Scientist: The target is a WXG100 family type VII secretion target from Lapillicoccus, possibly just one domain of it: MGVFAKGMDPAVIDASGDKFNQFKTELIDIANAVTSTVQTIHSNWEGTDASQFVSDWNGKKAQVTAAADTLGQLGQKLKSNAQQQQSTSAG

The starting binder is a nanobody: QVKLQESGGGLVQPGGSLRLSCASSVPLSRVVIGGWYRQAPGKQRELVAGILFTGATRYADSVKGRFTISRDDAKNTVFLQMNSLTTEDTAVYYCNAHVLLGTSVPEYWGQGTQVTVSS

The predicted pose of the binder on its target:
């Protein structure tokens, strides 16, 4: 590792970016698991209005996927900044 | 480990009421879907009522207007209030929960509580 300029250690910044990407993946996996569970319950229920669970979850799912998108964007920004800092510092 | 324990079953006359309780060993914040199912002798297990973690509810047509599912997060308990009971409601009632564990939502069942509606 070269000498760090003003700012955080690029390896720490890069690892933080990896954690945000991991959080994105975990949120997507949870959203998919909940979706699968809600759809299974819906398909097993009889009646004319089995859709309340599906409709309610779909509204929430959009918010979860938007949050996951934001985490991914933050992760990529941190990894770009770490790569740039590392190239500048490595000389 | 998730454990579900039903209580509140018993013998009741037609037109009567019972309140079933399902105590959860985990916070209800981890319960994505809670529900009550029932199985009468010689019949398939059927959904009675379900409740999503958001509070959204769903009822079988045969119990709509008579039964109410609810959750009390402070008590870690899902309830089924059963009013205007008829002999057709006689069954073993099972608590069911789909619980978030990591990134999966496995299903758990209680052992069941007998409800008997008889004159």
């Amino acid at each position: 590792m070269g000498v760090f300029a003003k700012g955080m250690d690029p390896a720490v910044i890069d690892a933080s970016g990896d954690k945000f990407n991991q959080f994105k993946t975990e949120l997507i996996d949870i959203a998919n698991a909940v979706t699968s569970t809600v759809q299974t319950i819906h398909s097993n229920w009889e009646g004319t209005d089995a859709s309340q669970f599906v409709s309610d979850w779909n509204g929430k799912k959009a918010q979860v996927t938007a949050a996951a998108d934001t985490l991914g964007q933050l992760g990529q920004k941190l990894k770009s900044n770490a790569q740039q800092q590392q190239s500048t510092s490595a000389g | 480990q998730v454990k579900l324990q039903e209580s509140g079953g018993g013998l009741v006359q037609p037109g009567g009421s019972l309140r079933l309780s399902c105590a959860s060993s985990v916070p209800l914040s981890r319960v994505v879907i809670g529900g009550w199912y029932r199985q009468a002798p010689g019949k398939q297990r059927e959904l009675v009522a379900g409740i999503l973690f958001t509070g959204a509810t769903r009822y079988a047509d045969s119990v709509k207007g008579r039964f109410t599912i609810s959750r009390d997060d402070a008590k870690n308990t899902v309830f089924l209030q059963m009013n205007s009971l008829t002999t057709e409601d006689t069954a073993v009632y099972y608590c069911n929960a789909h619980v978030l564990l990591g990134t999966s939502v496995p299903e758990y069942w209680g052992q069941g509580t007998q409800v008997t509606v008889s004159s």

How does it sit?

Colleague: Mostly against helices. Numbering each chain sequentially, the binder's CDR3 lies along the target's Glu26 to Ile41, and CDR1 meets the stretch from Val34 to Ile41 as well as Phe53. CDR2 covers the target's Asp49 to Lys60 and, with framework Leu47, reaches its loop residue Trp45. Every structure and outcome here comes from a computer prediction, with no laboratory measurement behind it.

Scientist: Take the binder's leucine 52 to arginine, in CDR2. The leucine rests against the target's Phe53 and Asp56.

Colleague: That mutant is a poorer predicted binder, with no reliable placement on the target. Arginine could in principle pair with the aspartate, but a long, charged chain probably suits the neighboring aromatic ring less well than leucine does.

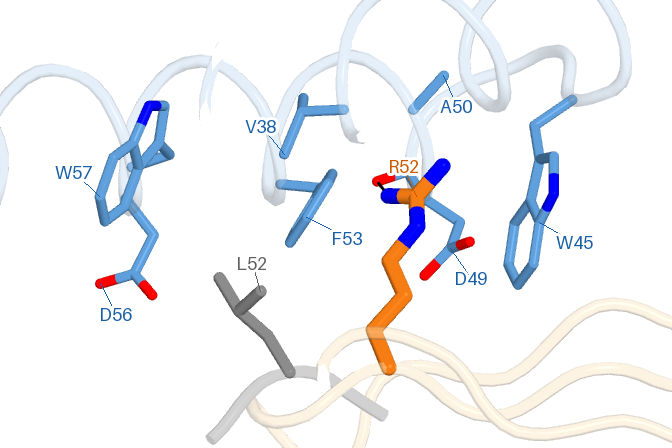
Leucine 52 to arginine near the target's Phe53 and Asp56, with the old side chain gray, the new one orange and target residues blue. Dashes in these pictures mark polar contacts in a single prediction; only those that persist from model to model count as bonds in the text.

Scientist: What about glycine 50 to phenylalanine? This CDR2 glycine only grazes the target's Phe53.

Colleague: It is a predicted loss, and the binding position becomes uncertain. Glycine has no side chain, so there may simply be no room for a ring.

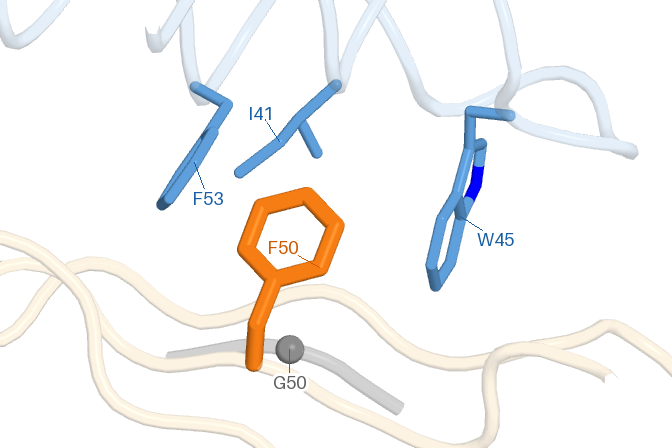
Glycine 50 to phenylalanine, with the target's Ile41, Trp45 and Phe53.

Scientist: And glycine 50 to tryptophan, at that same light contact with the target's Phe53?

Colleague: Also a poorer predicted binder, again without a dependable pose. Both aromatics fit the idea of a tight space, though neither tells us about small side chains.

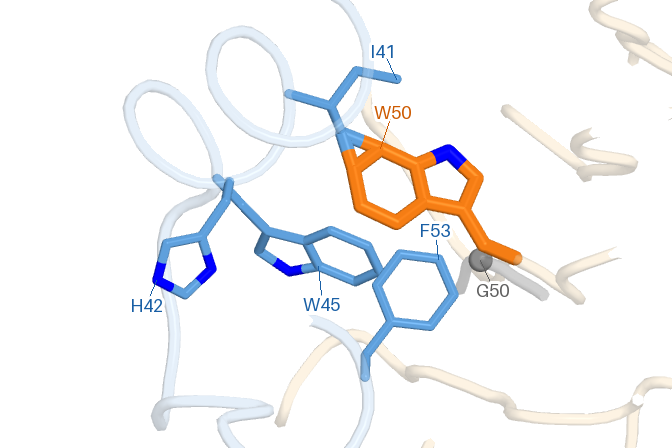
Glycine 50 to tryptophan, with the target's Ile41, His42, Trp45 and Phe53.

Scientist: Suppose CDR3 takes histidine 98 to tyrosine and threonine 103 to alanine together. The histidine meets the target's Thr37 and Ile41, and the threonine its Glu26, Asp29 and Ile30.

Colleague: The pair gives a predicted loss and no trustworthy arrangement. Tyrosine might crowd the helix, or alanine might cover too little of it, but this mutant cannot separate the two.

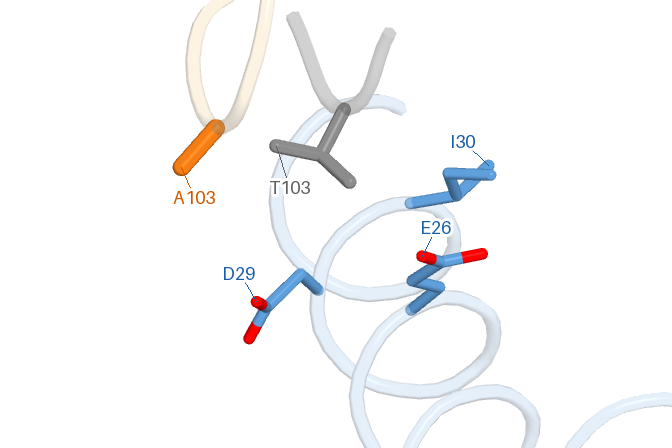
Threonine 103 to alanine, with the target's Glu26, Asp29 and Ile30.

Scientist: How does valine 105 to histidine fare? That CDR3 valine lies against the target's Ala33 and Val34.

Colleague: It is a poorer predicted binder, and its placement is unresolved. Those target side chains are small and nonpolar, so a larger, polar ring is plausibly a mismatch.

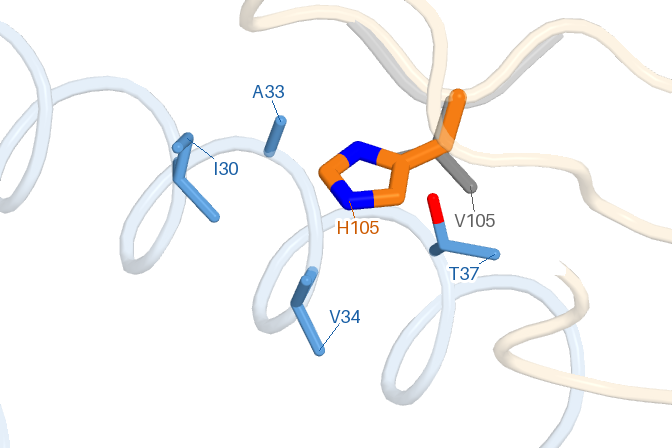
Valine 105 to histidine, with the mutant overlaid on the earlier pose beside the target's Ile30, Ala33, Val34 and Thr37.

Scientist: In CDR2, consider alanine 56 to threonine with threonine 57 to glutamine. The alanine touches the target's Asp56, while the threonine just brushes its Gln52 and Phe53.

Colleague: This is a predicted gain, and the mutant becomes the parent sequence. The binder's Thr56 sits against the target's Gln52 and Phe53 and hydrogen-bonds to its Asp56, while the new glutamine stays peripheral. Threonine's methyl and hydroxyl seem well matched to that mixed surface, although the changes come together and neither can claim the credit.

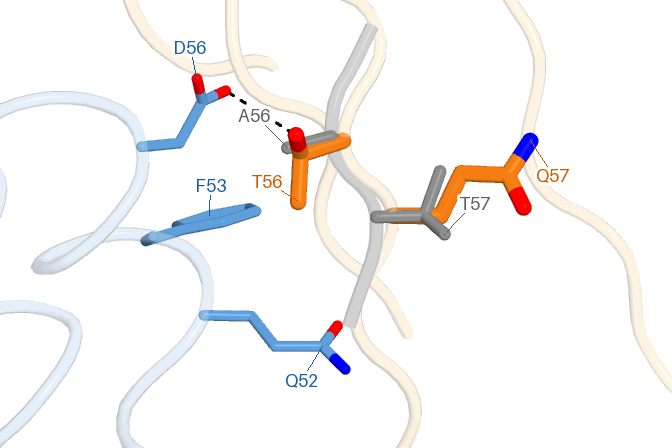
Alanine 56 to threonine and threonine 57 to glutamine, with the target's Gln52, Phe53 and Asp56.

Scientist: What happens with isoleucine 33 to glutamine, in CDR1? In this parent, the isoleucine contacts the target's Val38 and Ile41.

Colleague: A predicted loss follows, with no convincing docked position. A polar amide would probably give up water there and find no hydrogen-bond partner among those hydrocarbon side chains.

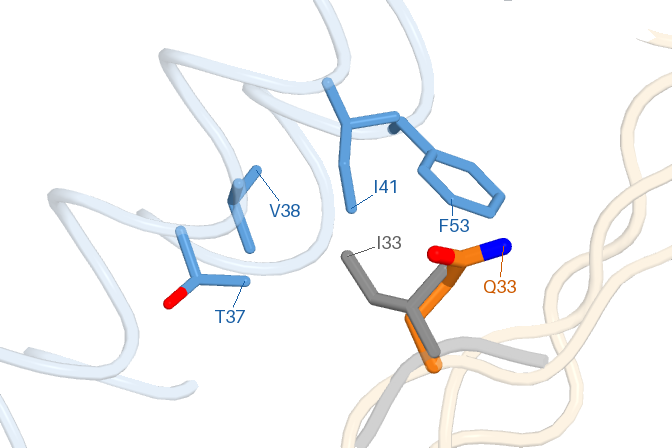
Isoleucine 33 to glutamine, with the target's Thr37, Val38, Ile41 and Phe53.

Scientist: Take threonine 103 to aspartate with valine 105 to isoleucine. The threonine still meets the target's Glu26, Asp29 and Ile30, and the valine now meets its Ala33, Val34 and Thr37.

Colleague: That is a far poorer predicted binder, and no pose can be trusted. Aspartate may be repelled by the acidic target residues, and isoleucine may be too bulky. Either or both could be responsible.

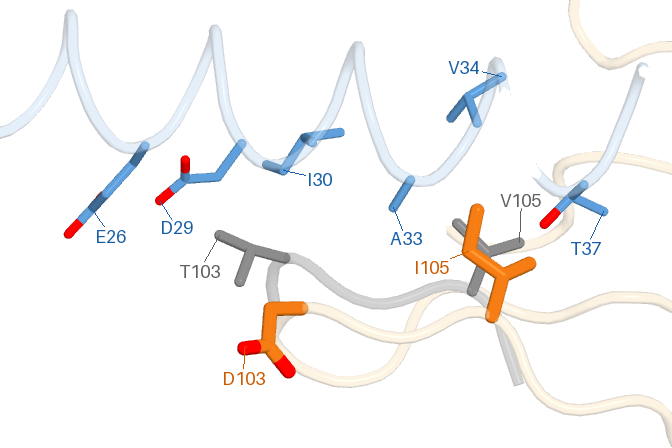
Threonine 103 to aspartate and valine 105 to isoleucine, with the target's Glu26, Asp29, Ile30, Ala33, Val34 and Thr37.

Scientist: And isoleucine 33 to phenylalanine, replacing the side chain that touches the target's Val38 and Ile41?

Colleague: The mutant is a better predicted binder and takes over as the parent sequence. Its ring lies against the target's Ile41 and Phe53. The Val38 contact goes, the binder's Leu52 leaves the target's Asp56, and the binder's His98 leaves Ile41. A broad nonpolar face probably fits this patch well enough to outweigh that, offering what glutamine cannot.

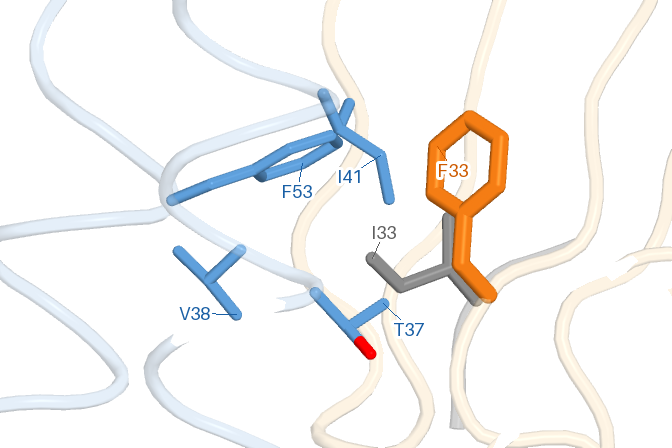
Isoleucine 33 to phenylalanine, with the target's Thr37, Val38, Ile41 and Phe53.

Scientist: What of threonine 54 to valine, in CDR2? The threonine hydrogen-bonds to the target's Asp56 and also leans on its Lys60.

Colleague: It comes out as a predicted loss. Valine keeps only the Lys60 contact, and the binder's Thr56 loses both its hydrogen bond to the target's Asp56 and its contact with the target's Phe53. The binder's Arg58 gains a salt bridge to Asp56, and its Tyr59 a backbone hydrogen bond to the target's Asp49, apparently without compensating. Valine is shaped much like threonine, which points to the missing hydroxyl.

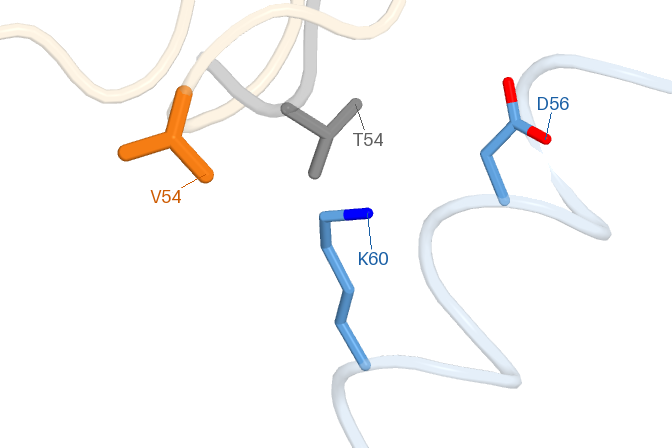
Threonine 54 to valine, with the target's Asp56 and Lys60.

Scientist: Then arginine 58 to lysine? This CDR2 arginine contacts the target's Trp45, Ala50 and Phe53, and hydrogen-bonds to the Ala50 backbone.

Colleague: Predicted binding is about the same, so the parent keeps arginine. Lysine meets the target's Trp45, Asp49 and Phe53 and bonds to the Asp49 backbone. It seems either long, positive side chain can lie along the rings and reach the backbone.

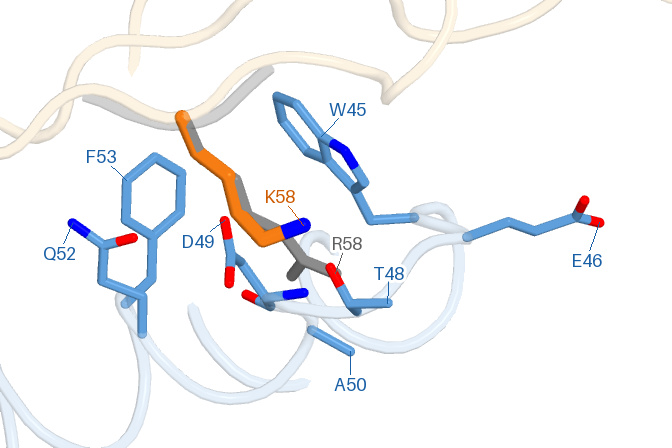
Arginine 58 to lysine, with the target's Trp45, Asp49, Ala50 and Phe53.

Scientist: What does leucine 100 to serine do? That CDR3 leucine rests on the target's Ile30.

Colleague: It brings a large predicted loss. Serine makes no lasting contact with the target, and the binder's Thr54 no longer nestles against the target's Asp56. A short, polar side chain presumably cannot cover Ile30, so this modest-looking hydrophobic contact may be an anchor.

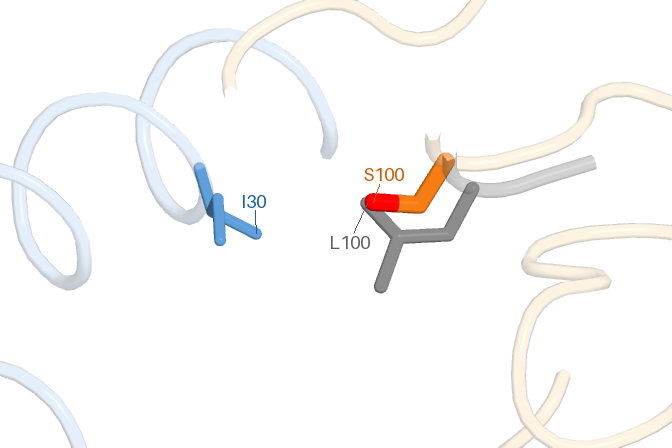
Leucine 100 to serine, with the target's Ile30.

Scientist: And glutamine 57 to valine? The glutamine only skims the target's Phe53.

Colleague: The prediction is essentially unchanged, and glutamine stays. Valine skims the same ring, while the binder's own Phe53 picks up the target's Val34. Position 57 probably sits too near the edge for this swap to matter.

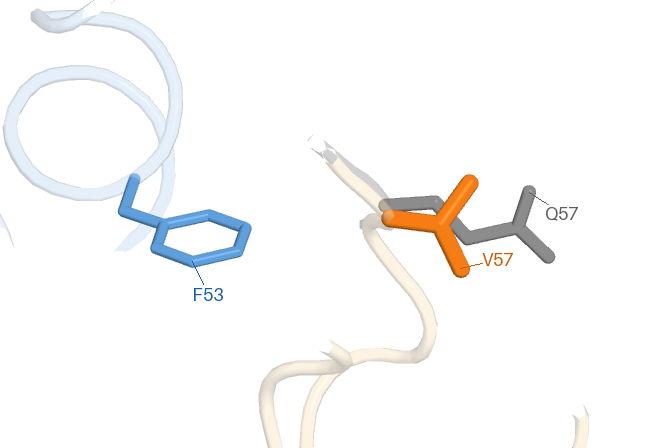
Glutamine 57 to valine, with the target's Phe53.

Scientist: Consider phenylalanine 33 to histidine, where the ring meets the target's Ile41 and Phe53.

Colleague: That makes a poorer predicted binder. Histidine keeps the same partners, and the binder's Arg58 and His98 even gain contact with Ile41, so the contacts alone don't explain it. Taken with the glutamine mutant, it suggests that this patch prefers a nonpolar side chain, and a ring is not enough.

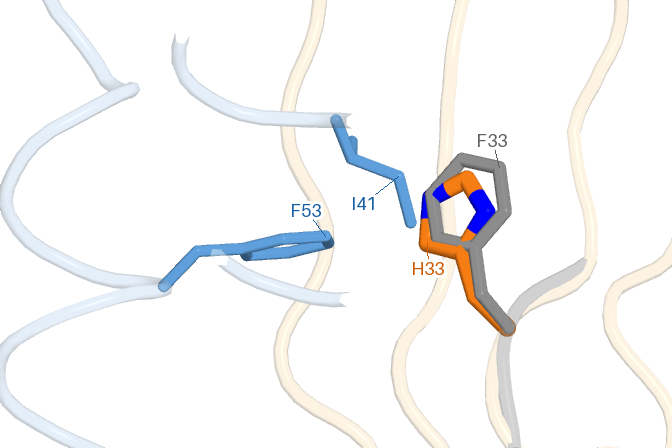
Phenylalanine 33 to histidine, with the target's Ile41 and Phe53.

Scientist: What if leucine 52 to arginine is combined with glutamine 57 to isoleucine? The leucine now rests on the target's Phe53, which the glutamine touches only lightly.

Colleague: The predicted loss is large, and the binder shifts. Arginine meets the target's Trp45 and Phe53, while isoleucine has no stable contact. The binder's Thr54 loses its hydrogen bond to the target's Asp56 and its contact with Lys60, and the binder's Thr56 leaves the target's Phe53. Arginine is the likelier cause, given its earlier predicted loss alone, but isoleucine may contribute.

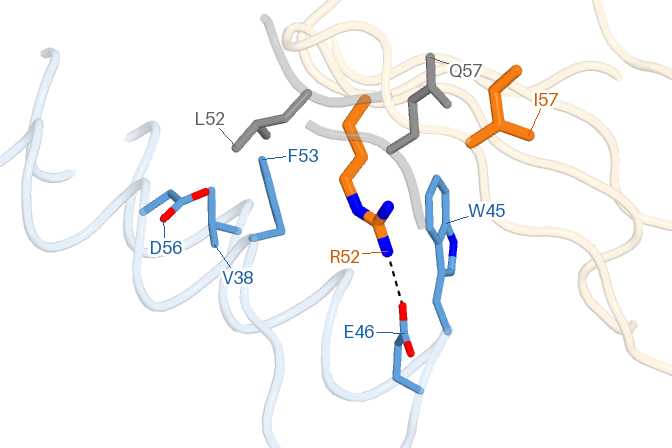
Leucine 52 to arginine and glutamine 57 to isoleucine, with the target's Trp45, Phe53 and Asp56.

Scientist: How about threonine 54 to tyrosine? The threonine has its hydrogen bond to the target's Asp56 and its contact with Lys60.

Colleague: This mutant is a poorer predicted binder. Tyrosine lies against the target's Asp56, Trp57 and Lys60, but its hydrogen bond goes to the Trp57 backbone. As with valine, the binder's Thr56 loses its bond to Asp56 and its contact with the target's Phe53. Both mutants suggest that the hydroxyl belongs on a short side chain, within reach of the aspartate.

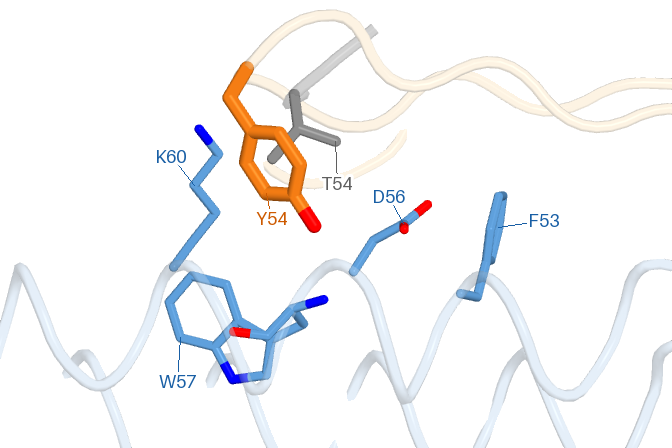
Threonine 54 to tyrosine, with the target's Phe53, Asp56, Trp57 and Lys60.

Scientist: And tyrosine 59 to alanine, in CDR2? The tyrosine makes only glancing contact with the target's Trp45.

Colleague: It gives a predicted gain and becomes the parent sequence. Alanine just brushes the target's Trp45 and Thr48, but the binder's framework Leu47 gains a backbone hydrogen bond to Trp45. Removing the bulky ring may let the target's loop settle closer.

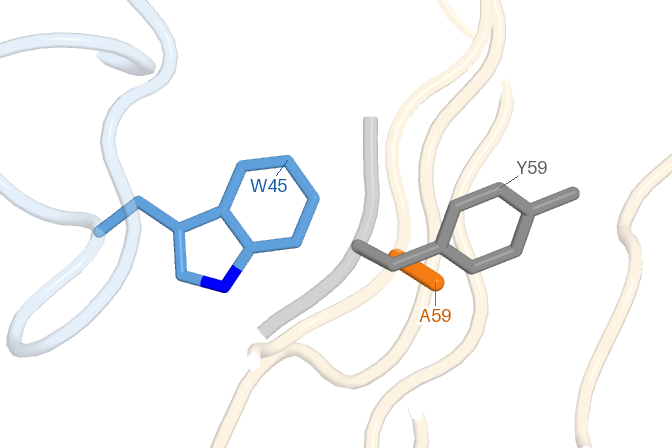
Tyrosine 59 to alanine, with the target's Trp45.

Scientist: Which design is best overall?

Colleague: That last mutant: QVKLQESGGGLVQPGGSLRLSCASSVPLSRVVFGGWYRQAPGKQRELVAGILFTGTQRAADSVKGRFTISRDDAKNTVFLQMNSLTTEDTAVYYCNAHVLLGTSVPEYWGQGTQVTVSS

It carries isoleucine 33 to phenylalanine, alanine 56 to threonine, threonine 57 to glutamine and tyrosine 59 to alanine. It is a far better predicted binder than the starting design, though confidence in its modelled interface is only moderate.

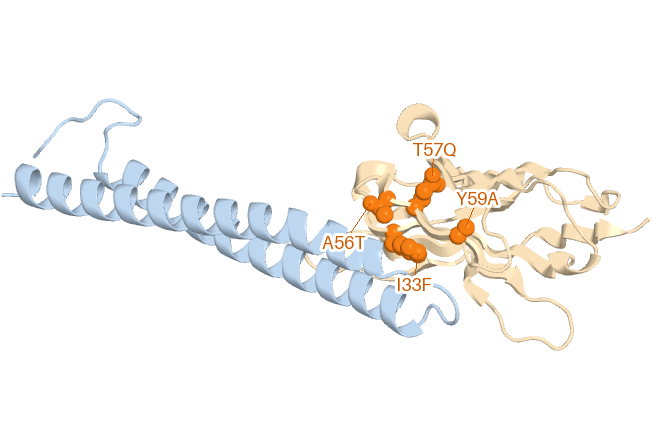
The whole final complex, with the target pale blue, the binder pale orange and side chains that differ from the start as orange spheres.

Scientist: So what does this target want from a binder?

Colleague: The predictions favor nonpolar cover for its hydrophobic residues: the binder's Phe33 against the target's Ile41 and Phe53, its Leu52 against that same Phe53, and its Leu100 on Ile30. They favor short hydroxyl side chains beside the target's Asp56, with firmer evidence for the binder's Thr54 than for its Thr56. Near the target's Trp45, arginine or lysine serves at binder position 58 and alanine is preferred to tyrosine at 59, while 57 accepts glutamine or valine.

On the binder, the predictions argue against large rings at 50, arginine at 52, polar side chains at 33 or 100, valine or tyrosine at 54, and histidine at 105. Keeping His98 and Thr103, and avoiding a negative charge facing the target's Glu26 and Asp29, also looks prudent, though that advice rests on paired changes.